Interviewer: What surface does the binder cover on this target, an Mss4-like protein from Dictyostelia?

Designer: It covers an exposed strand and the neighbouring loops, where a hydrophobic patch sits among charged side chains. All the structures and binding outcomes here are computed, and none comes from an experiment.

Interviewer: The target sequence is: MENQQPGQQQQQQQEEEQPQLIEREIEGVTVIPPPFIQDPINSDTNIIQKQEVEPSTETRDDTSRDLLKTIHCRLCDCKILTPKNAKLVEKQITLIHKKQSNTAEELKYMWFLPDMFSFENIAFSKDVNATHKYLTCAECEAEVIGIHYISSKENYVAHDRIIYK

The starting design, an 84-residue minibinder, is: MTPAEILQRILSGERVEEVAREEELSPEAREVVRLLRERYRGQDEPLIILSEGNAYEVVRRGEFVLMQRIYPDQAENPRNLPFQ

A model of the two together, with the target as the first chain:
């Protein structure tokens, strides 16, 4: 189905200050590459349901649900998130592994951050289906520790994938 | 343009050098930027985003966008800076 006419945004002349639309006469929606990748989680993915224990009261305030300890990367020990910058929530989120393409884990305990600038150290992956990006430690990038939702701008870091200090 | 809008544009695939540069720096961030320029003399500088008095270095490495908060004492010791 033809859902839009390419000519309006490509009314730019081929007098070409900006050759974004060099193939204007043959351009169509089919020559525009997708802005995202397909979800690595598919019907063949082995999804593991983790049995998780709620984070201890040493790491979370029982009333406010605030983070009470610093979150560090499990592998390289860099600082990711400091106290009071996240709240513990129960939200079922499936996370991939960076080095393992056929399994994923469904996890329940998440540190929620409404503001990307609350991170001390983080890396954002490319878009997945225009819905989310996976989060890793920026220092080592060894493993997915969380997820960023593009439209809501919410961030979640999985309790099961980090350490506290 | 707000710091959040700058970061969102980078996350959506815009190149770091094409995103509008921030214009105002806190005193701490100004010192960090000065030290980063000395460290990267003769190279393209990273994008520095300022948000509520804090400075963040943002770079694209491959398909990832990396962000790290920068403190003045880190900038005074270049061995402790996050991105090369």
């Amino acid at each position: 189905m033809e859902n839009q006419q390419p000519g309006q945004q490509q009314q730019q002349q081929q007098e070409e200050e900006q050759p974004q639309l060099i193939e204007r006469e043959i351009e169509g929606v089919t020559v525009i590459p997708p802005p995202f990748i397909q979800d690595p989680i598919n019907s063949d993915t082995n999804i593991i349901q983790k049995q998780e224990v709620e984070p201890s009261t040493e790491t979370r305030d029982d009333t406010s649900r605030d983070l009470l300890k610093t979150i560090h990367c499990r592998l390289c020990d860099c600082k990711i998130l400091t106290p009071k910058n996240a709240k513990l929530v129960e939200k079922q989120i499936t996370l991939i592994h960076k080095k393992q393409s056929n399994t994923a884990e469904e996890l329940k305990y998440m540190w929620f951050l409404p503001d990307m600038f609350s991170f001390e150290n983080i890396a954002f992956s490319k878009d997945v289906n225009a819905t989310h990006k996976y989060l890793t430690c920026a220092e080592c990038e060894a493993e997915v520790i969380g997820i960023h939702y593009i439209s809501s701008k919410e961030n979640y870091v999985a309790h099961d994938r980090i350490i506290y200090k | 343009m707000t710091p959040a809008e700058i970061l969102q544009r980078i996350l959506s695939g815009e190149r770091v050098e094409e995103v509008a540069r921030e214009e105002e720096l806190s005193p701490e961030a100004r010192e960090v930027v000065r030290l980063l320029r000395e460290r990267y003399r003769g190279q393209d500088e990273p994008l520095i985003i300022l948000s509520e008095g804090n400075a963040y270095e943002v770079v694209r490495r491959g398909e990832f966008v990396l962000m790290q908060r920068i403190y003045p004492d880190q900038a005074e010791n270049p061995r402790n800076l996050p991105f090369q």

How do they fit together?

Designer: The binder's third strand pairs with the target backbone at E120, I122 and F124. Its first helix lies across the target's M116 and F117, and its strands close around F117 too.

Interviewer: The first step is Y71K, in the binder's loop after the third strand.

Designer: Predicted binding is reduced. The tyrosine hydrogen-bonds to the target's E120. Lysine loses that bond and sits near the target's K79, where like charges may repel. The starting design remains the working design.

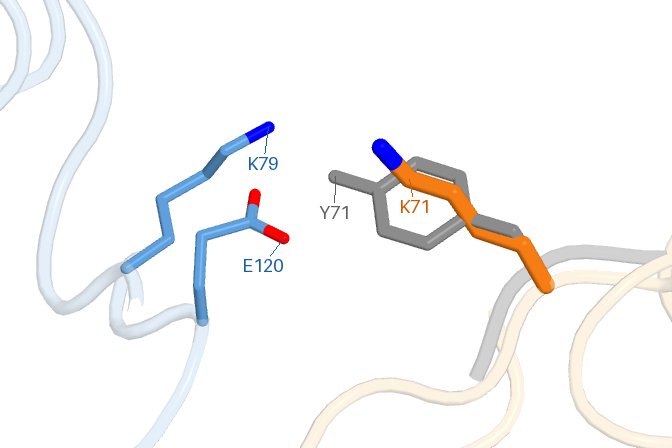
Y71K near the target's K79 and E120, with the old side chain gray, the new one orange and target residues blue. Dashes in these pictures mark polar contacts in a single prediction; the discussion ignores those that don't recur across predictions.

Interviewer: What about L66W, on the third strand?

Designer: It is predicted to be damaging. Leucine rests against the target's A123 and A138. Tryptophan keeps A123 and hydrogen-bonds to E141, but the binder shifts, and both this residue and its F83 leave A138. The ring may be too bulky here.

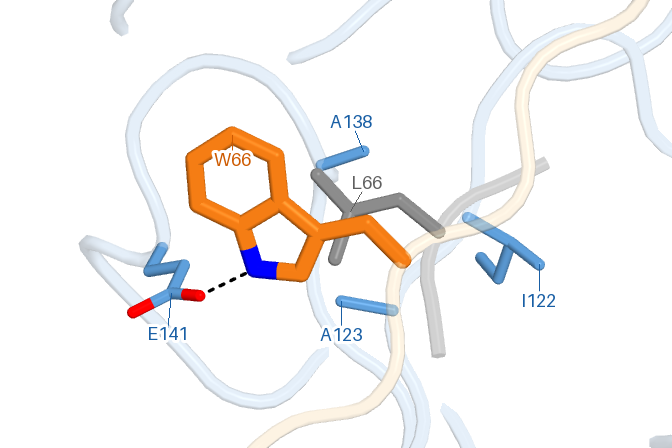
L66W with the target's I122, A123, A138 and E141.

Interviewer: And L7V in the first helix, with I49E in the first strand?

Designer: Predicted binding is greatly reduced, and the binder's placement becomes unreliable. Both original residues touch the target's F117, and L7 also meets M116. Shortening one and charging the other plausibly spoils this hydrophobic cluster, though their effects cannot be separated.

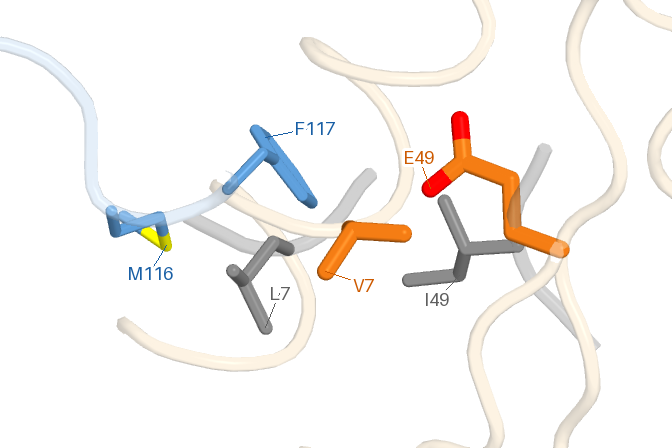
L7V and I49E with the target's M116 and F117.

Interviewer: Suppose L66W comes with A4S, in the first helix.

Designer: The pair is predicted to be damaging. Serine, like alanine, only grazes the target. Tryptophan reaches the target's E141 while keeping A123 and A138, but the binder's Q68 loses its hydrogen bond to N121.

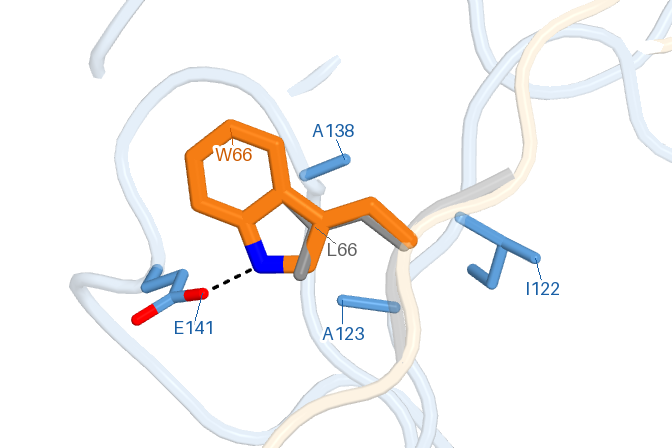
L66W beside the target's I122, A123, A138 and E141.

Interviewer: Next is Y56F, on the second strand.

Designer: Predicted binding is improved, and the working design takes on this edit. Tyrosine lies against the target's F117 and hydrogen-bonds to its backbone. Phenylalanine keeps the ring contact without the bond, and the binder shifts. I infer that this spot suits a purely hydrophobic ring.

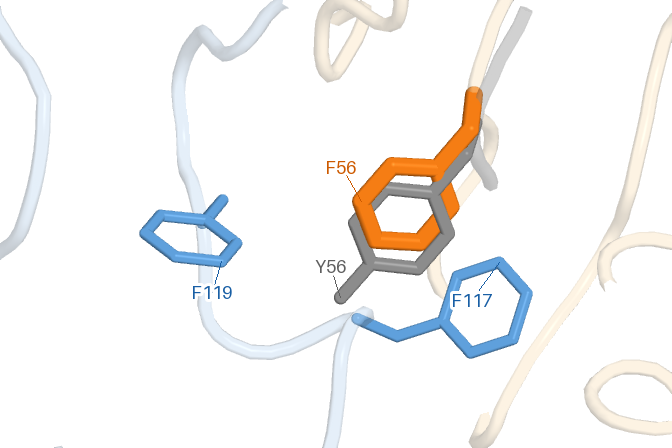
Y56F with the target's F117 and F119.

Interviewer: How do R9Y, in the first helix, and V19E, in a loop, fare together?

Designer: They are predicted to be damaging. Neither residue at binder position 9 holds a lasting target contact. Valine touches the target's I26 and glutamate does not, while the binder's Y71 stops leaning on E120. Either edit could be responsible.

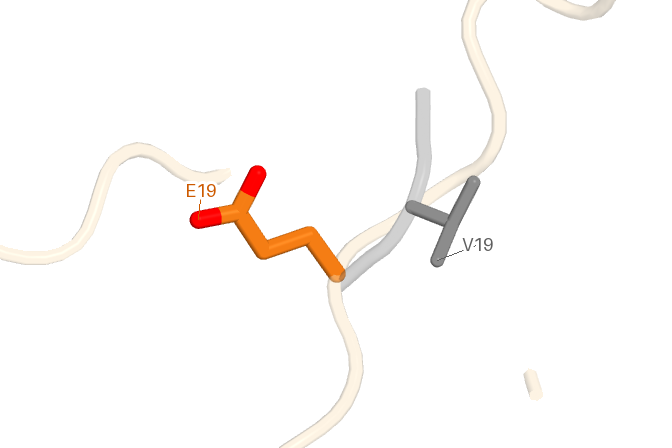
V19E, with no target residue close enough to draw.

Interviewer: What does R69N do, on the third strand?

Designer: Predicted binding is sharply reduced. Arginine forms a salt bridge with the target's E120. Asparagine retains the backbone pairing and some contact, but is neutral, and the binder adopts a different pose. The charge pair probably anchors this end of the strand.

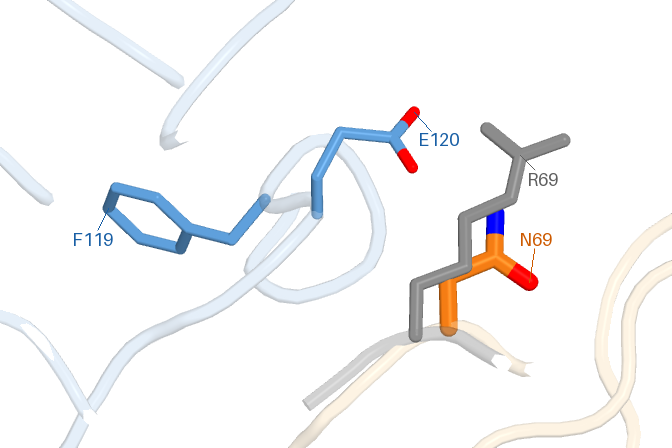
R69N with the target's F119 and E120.

Interviewer: And A4E, in the first helix?

Designer: It is predicted to be tolerated, with binding essentially unchanged, so it is not kept. Alanine skims the target's M116 and F117. Glutamate gains a salt bridge to K153, but the binder's M67 loses side-chain contact with I122, perhaps offsetting it.

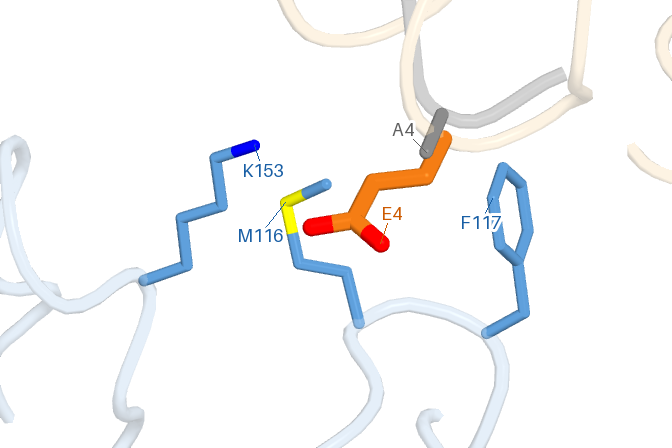
A4E with the target's M116, F117 and K153.

Interviewer: What if A4E is paired with L50V, on the first strand?

Designer: That is predicted to be advantageous, and both edits join Y56F in the working design. E4 now only brushes the target, and position 50 has no stable contact before or after. The binder's E63 gains a backbone hydrogen bond with the target's K126, although M67 again slips off I122. Since A4E alone is neutral, L50V seems to matter, alone or in combination, perhaps by reseating the sheet.

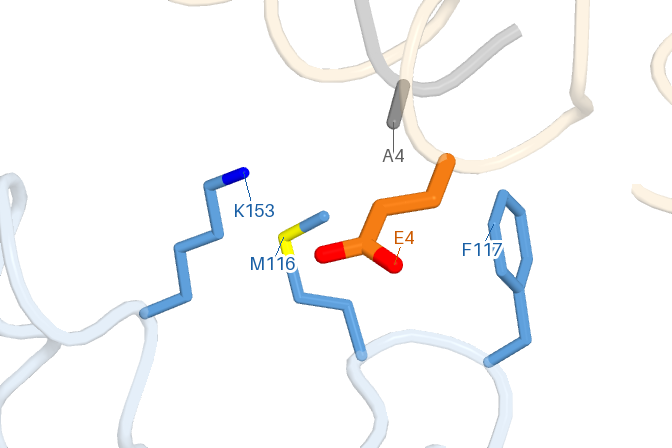
A4E beside the target's M116, F117 and K153.

Interviewer: The next step is Y40L, in the second helix.

Designer: Predicted binding is heavily reduced. Neither side chain steadily touches the target, and the binder shifts with both gains and losses elsewhere. The contacts don't explain it; the tyrosine may support the binder's fold.

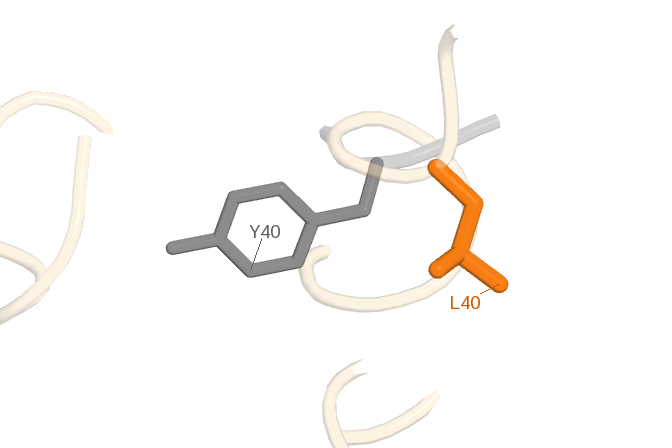
Y40L, with no target residue within drawing range.

Interviewer: How about Y71K with N80L, both in the binder's tail?

Designer: Together they are predicted to be very damaging. Lysine replaces the tyrosine's hydrogen bond and ring contact at the target's E120 with a salt bridge. Position 80 stays without a lasting partner, and the binder's E63 loses its backbone bond to K126. The new charge pair does not rescue this combination.

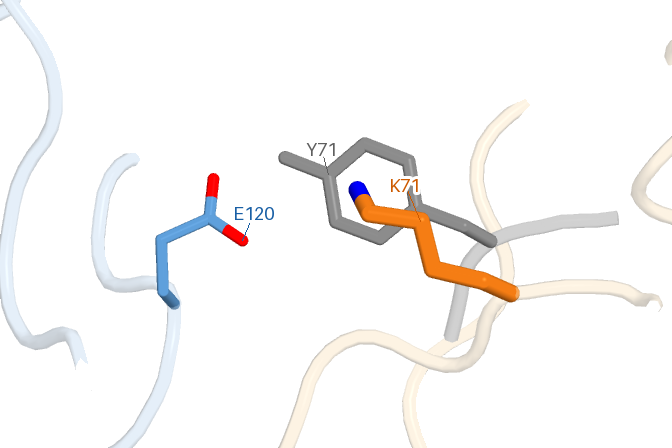
Y71K with the target's E120.

Interviewer: And Q68A, on the third strand?

Designer: Predicted binding is reduced. Glutamine lightly touches the target's E120, N121 and E139. Alanine no longer reaches E139, and the binder's Y71 eases away from E120. The longer polar side chain may help seat the strand.

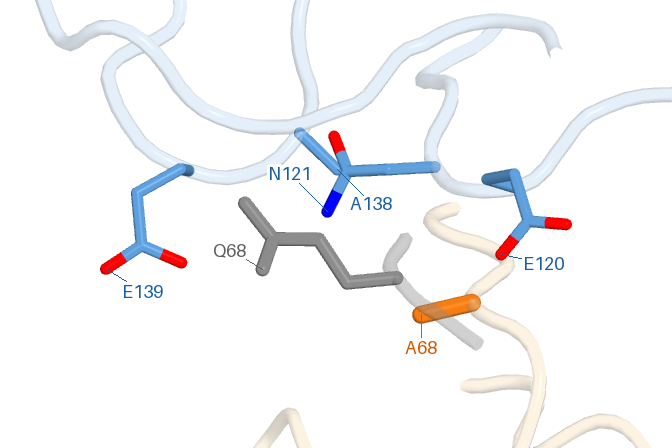
Q68A with the target's E120, N121, A138 and E139.

Interviewer: What does Y71K do alone in the present working design?

Designer: Predicted binding is greatly reduced. The hydrogen bond and ring contact with the target's E120 disappear, and lysine lies near K79. As lysine also fares poorly in the pair where it bridges to E120, the missing tyrosine may matter more than repulsion.

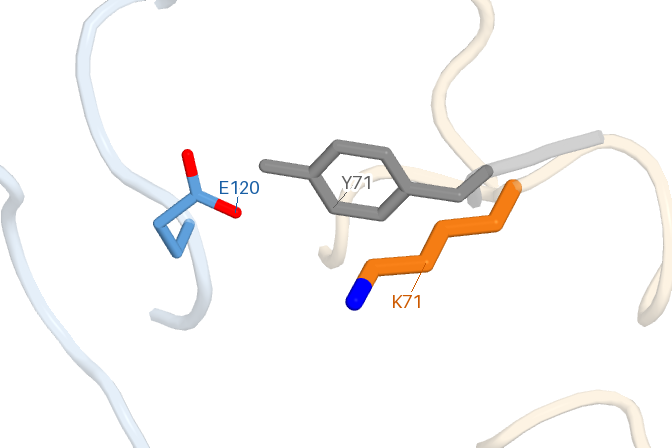
Y71K beside the target's E120.

Interviewer: Take Q43N, in the loop after the second helix.

Designer: It is predicted to be damaging. Neither amide has a steady target partner, and the binder's F83 even gains contact with the target's A138. The contacts leave this unexplained.

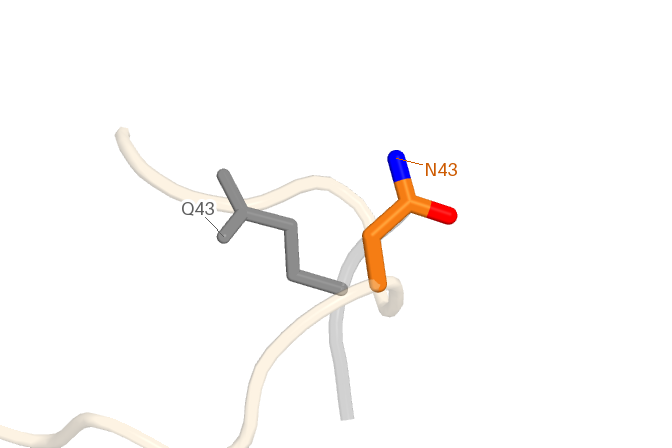
Q43N, with no target residue near enough to show.

Interviewer: What happens with L66D, on the third strand?

Designer: Predicted binding is severely reduced, and the binder sits in another pose. Aspartate keeps leucine's contact with the target's A138, loses A123 and brings negative charge near E141. Together with the tryptophan result, this suggests a site for a medium-sized hydrophobic residue.

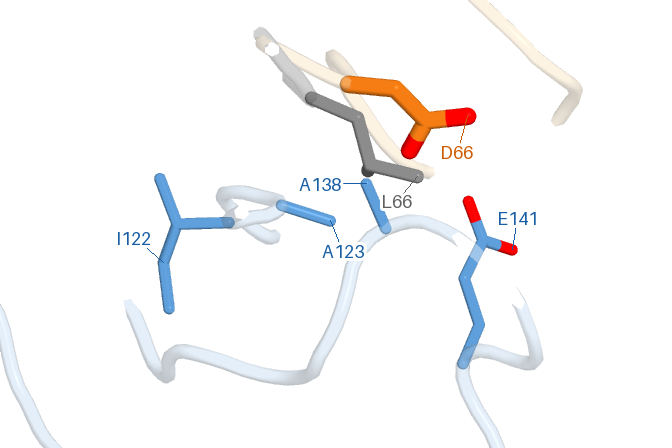
L66D with the target's I122, A123, A138 and E141.

Interviewer: And Q8M, in the first helix, combined with Y40L?

Designer: That is predicted to be highly damaging. Methionine touches the target's M116 and K153 just as glutamine does, and position 40 still has no steady contact. The binder gains contacts elsewhere but loses the backbone bond from E63 to K126. Y40L is very damaging alone, so this says little about Q8M.

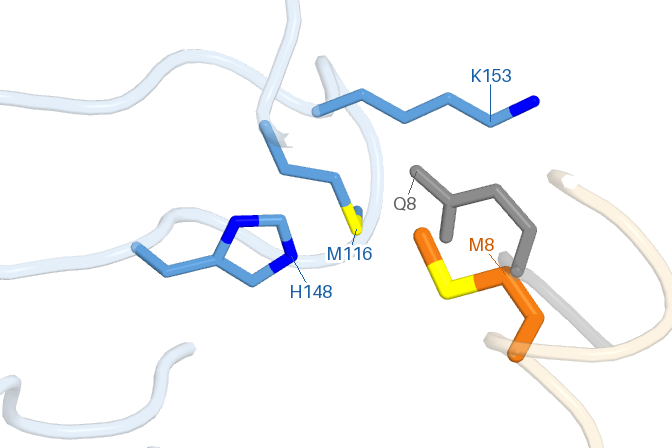
Q8M with the target's M116, H148 and K153.

Interviewer: Which design comes out best?

Designer: The one carrying A4E, L50V and Y56F, with predicted binding greatly improved over the start and a confidently modelled interface.

Its sequence is: MTPEEILQRILSGERVEEVAREEELSPEAREVVRLLRERYRGQDEPLIIVSEGNAFEVVRRGEFVLMQRIYPDQAENPRNLPFQ

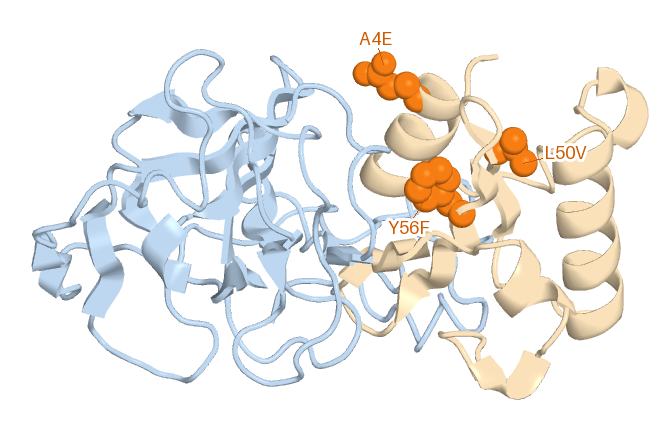
The final complex, with the target pale blue, the binder pale orange and the side chains changed by A4E, L50V and Y56F as orange spheres.

Interviewer: So what does this target want from a binder?

Designer: The predictions favor a strand that pairs with the target's backbone from E120 to K126, and a hydrophobic cradle for its F117, built from the binder's L7, I49, F56 and M67. On the binder, they favor phenylalanine over tyrosine at 56, leucine at 66 against the target's A123 and A138, and arginine at 69 with tyrosine at 71 to hold E120. The binder's Q68, Y40 and Q43 are worth keeping despite little or no target contact, as is the combination of E4 and V50.

They disfavor a bulky or acidic residue at binder position 66, lysine at 71, losing the charge at 69, and shrinking L7 while charging I49. An added hydrogen bond or salt bridge does not by itself mean better predicted binding.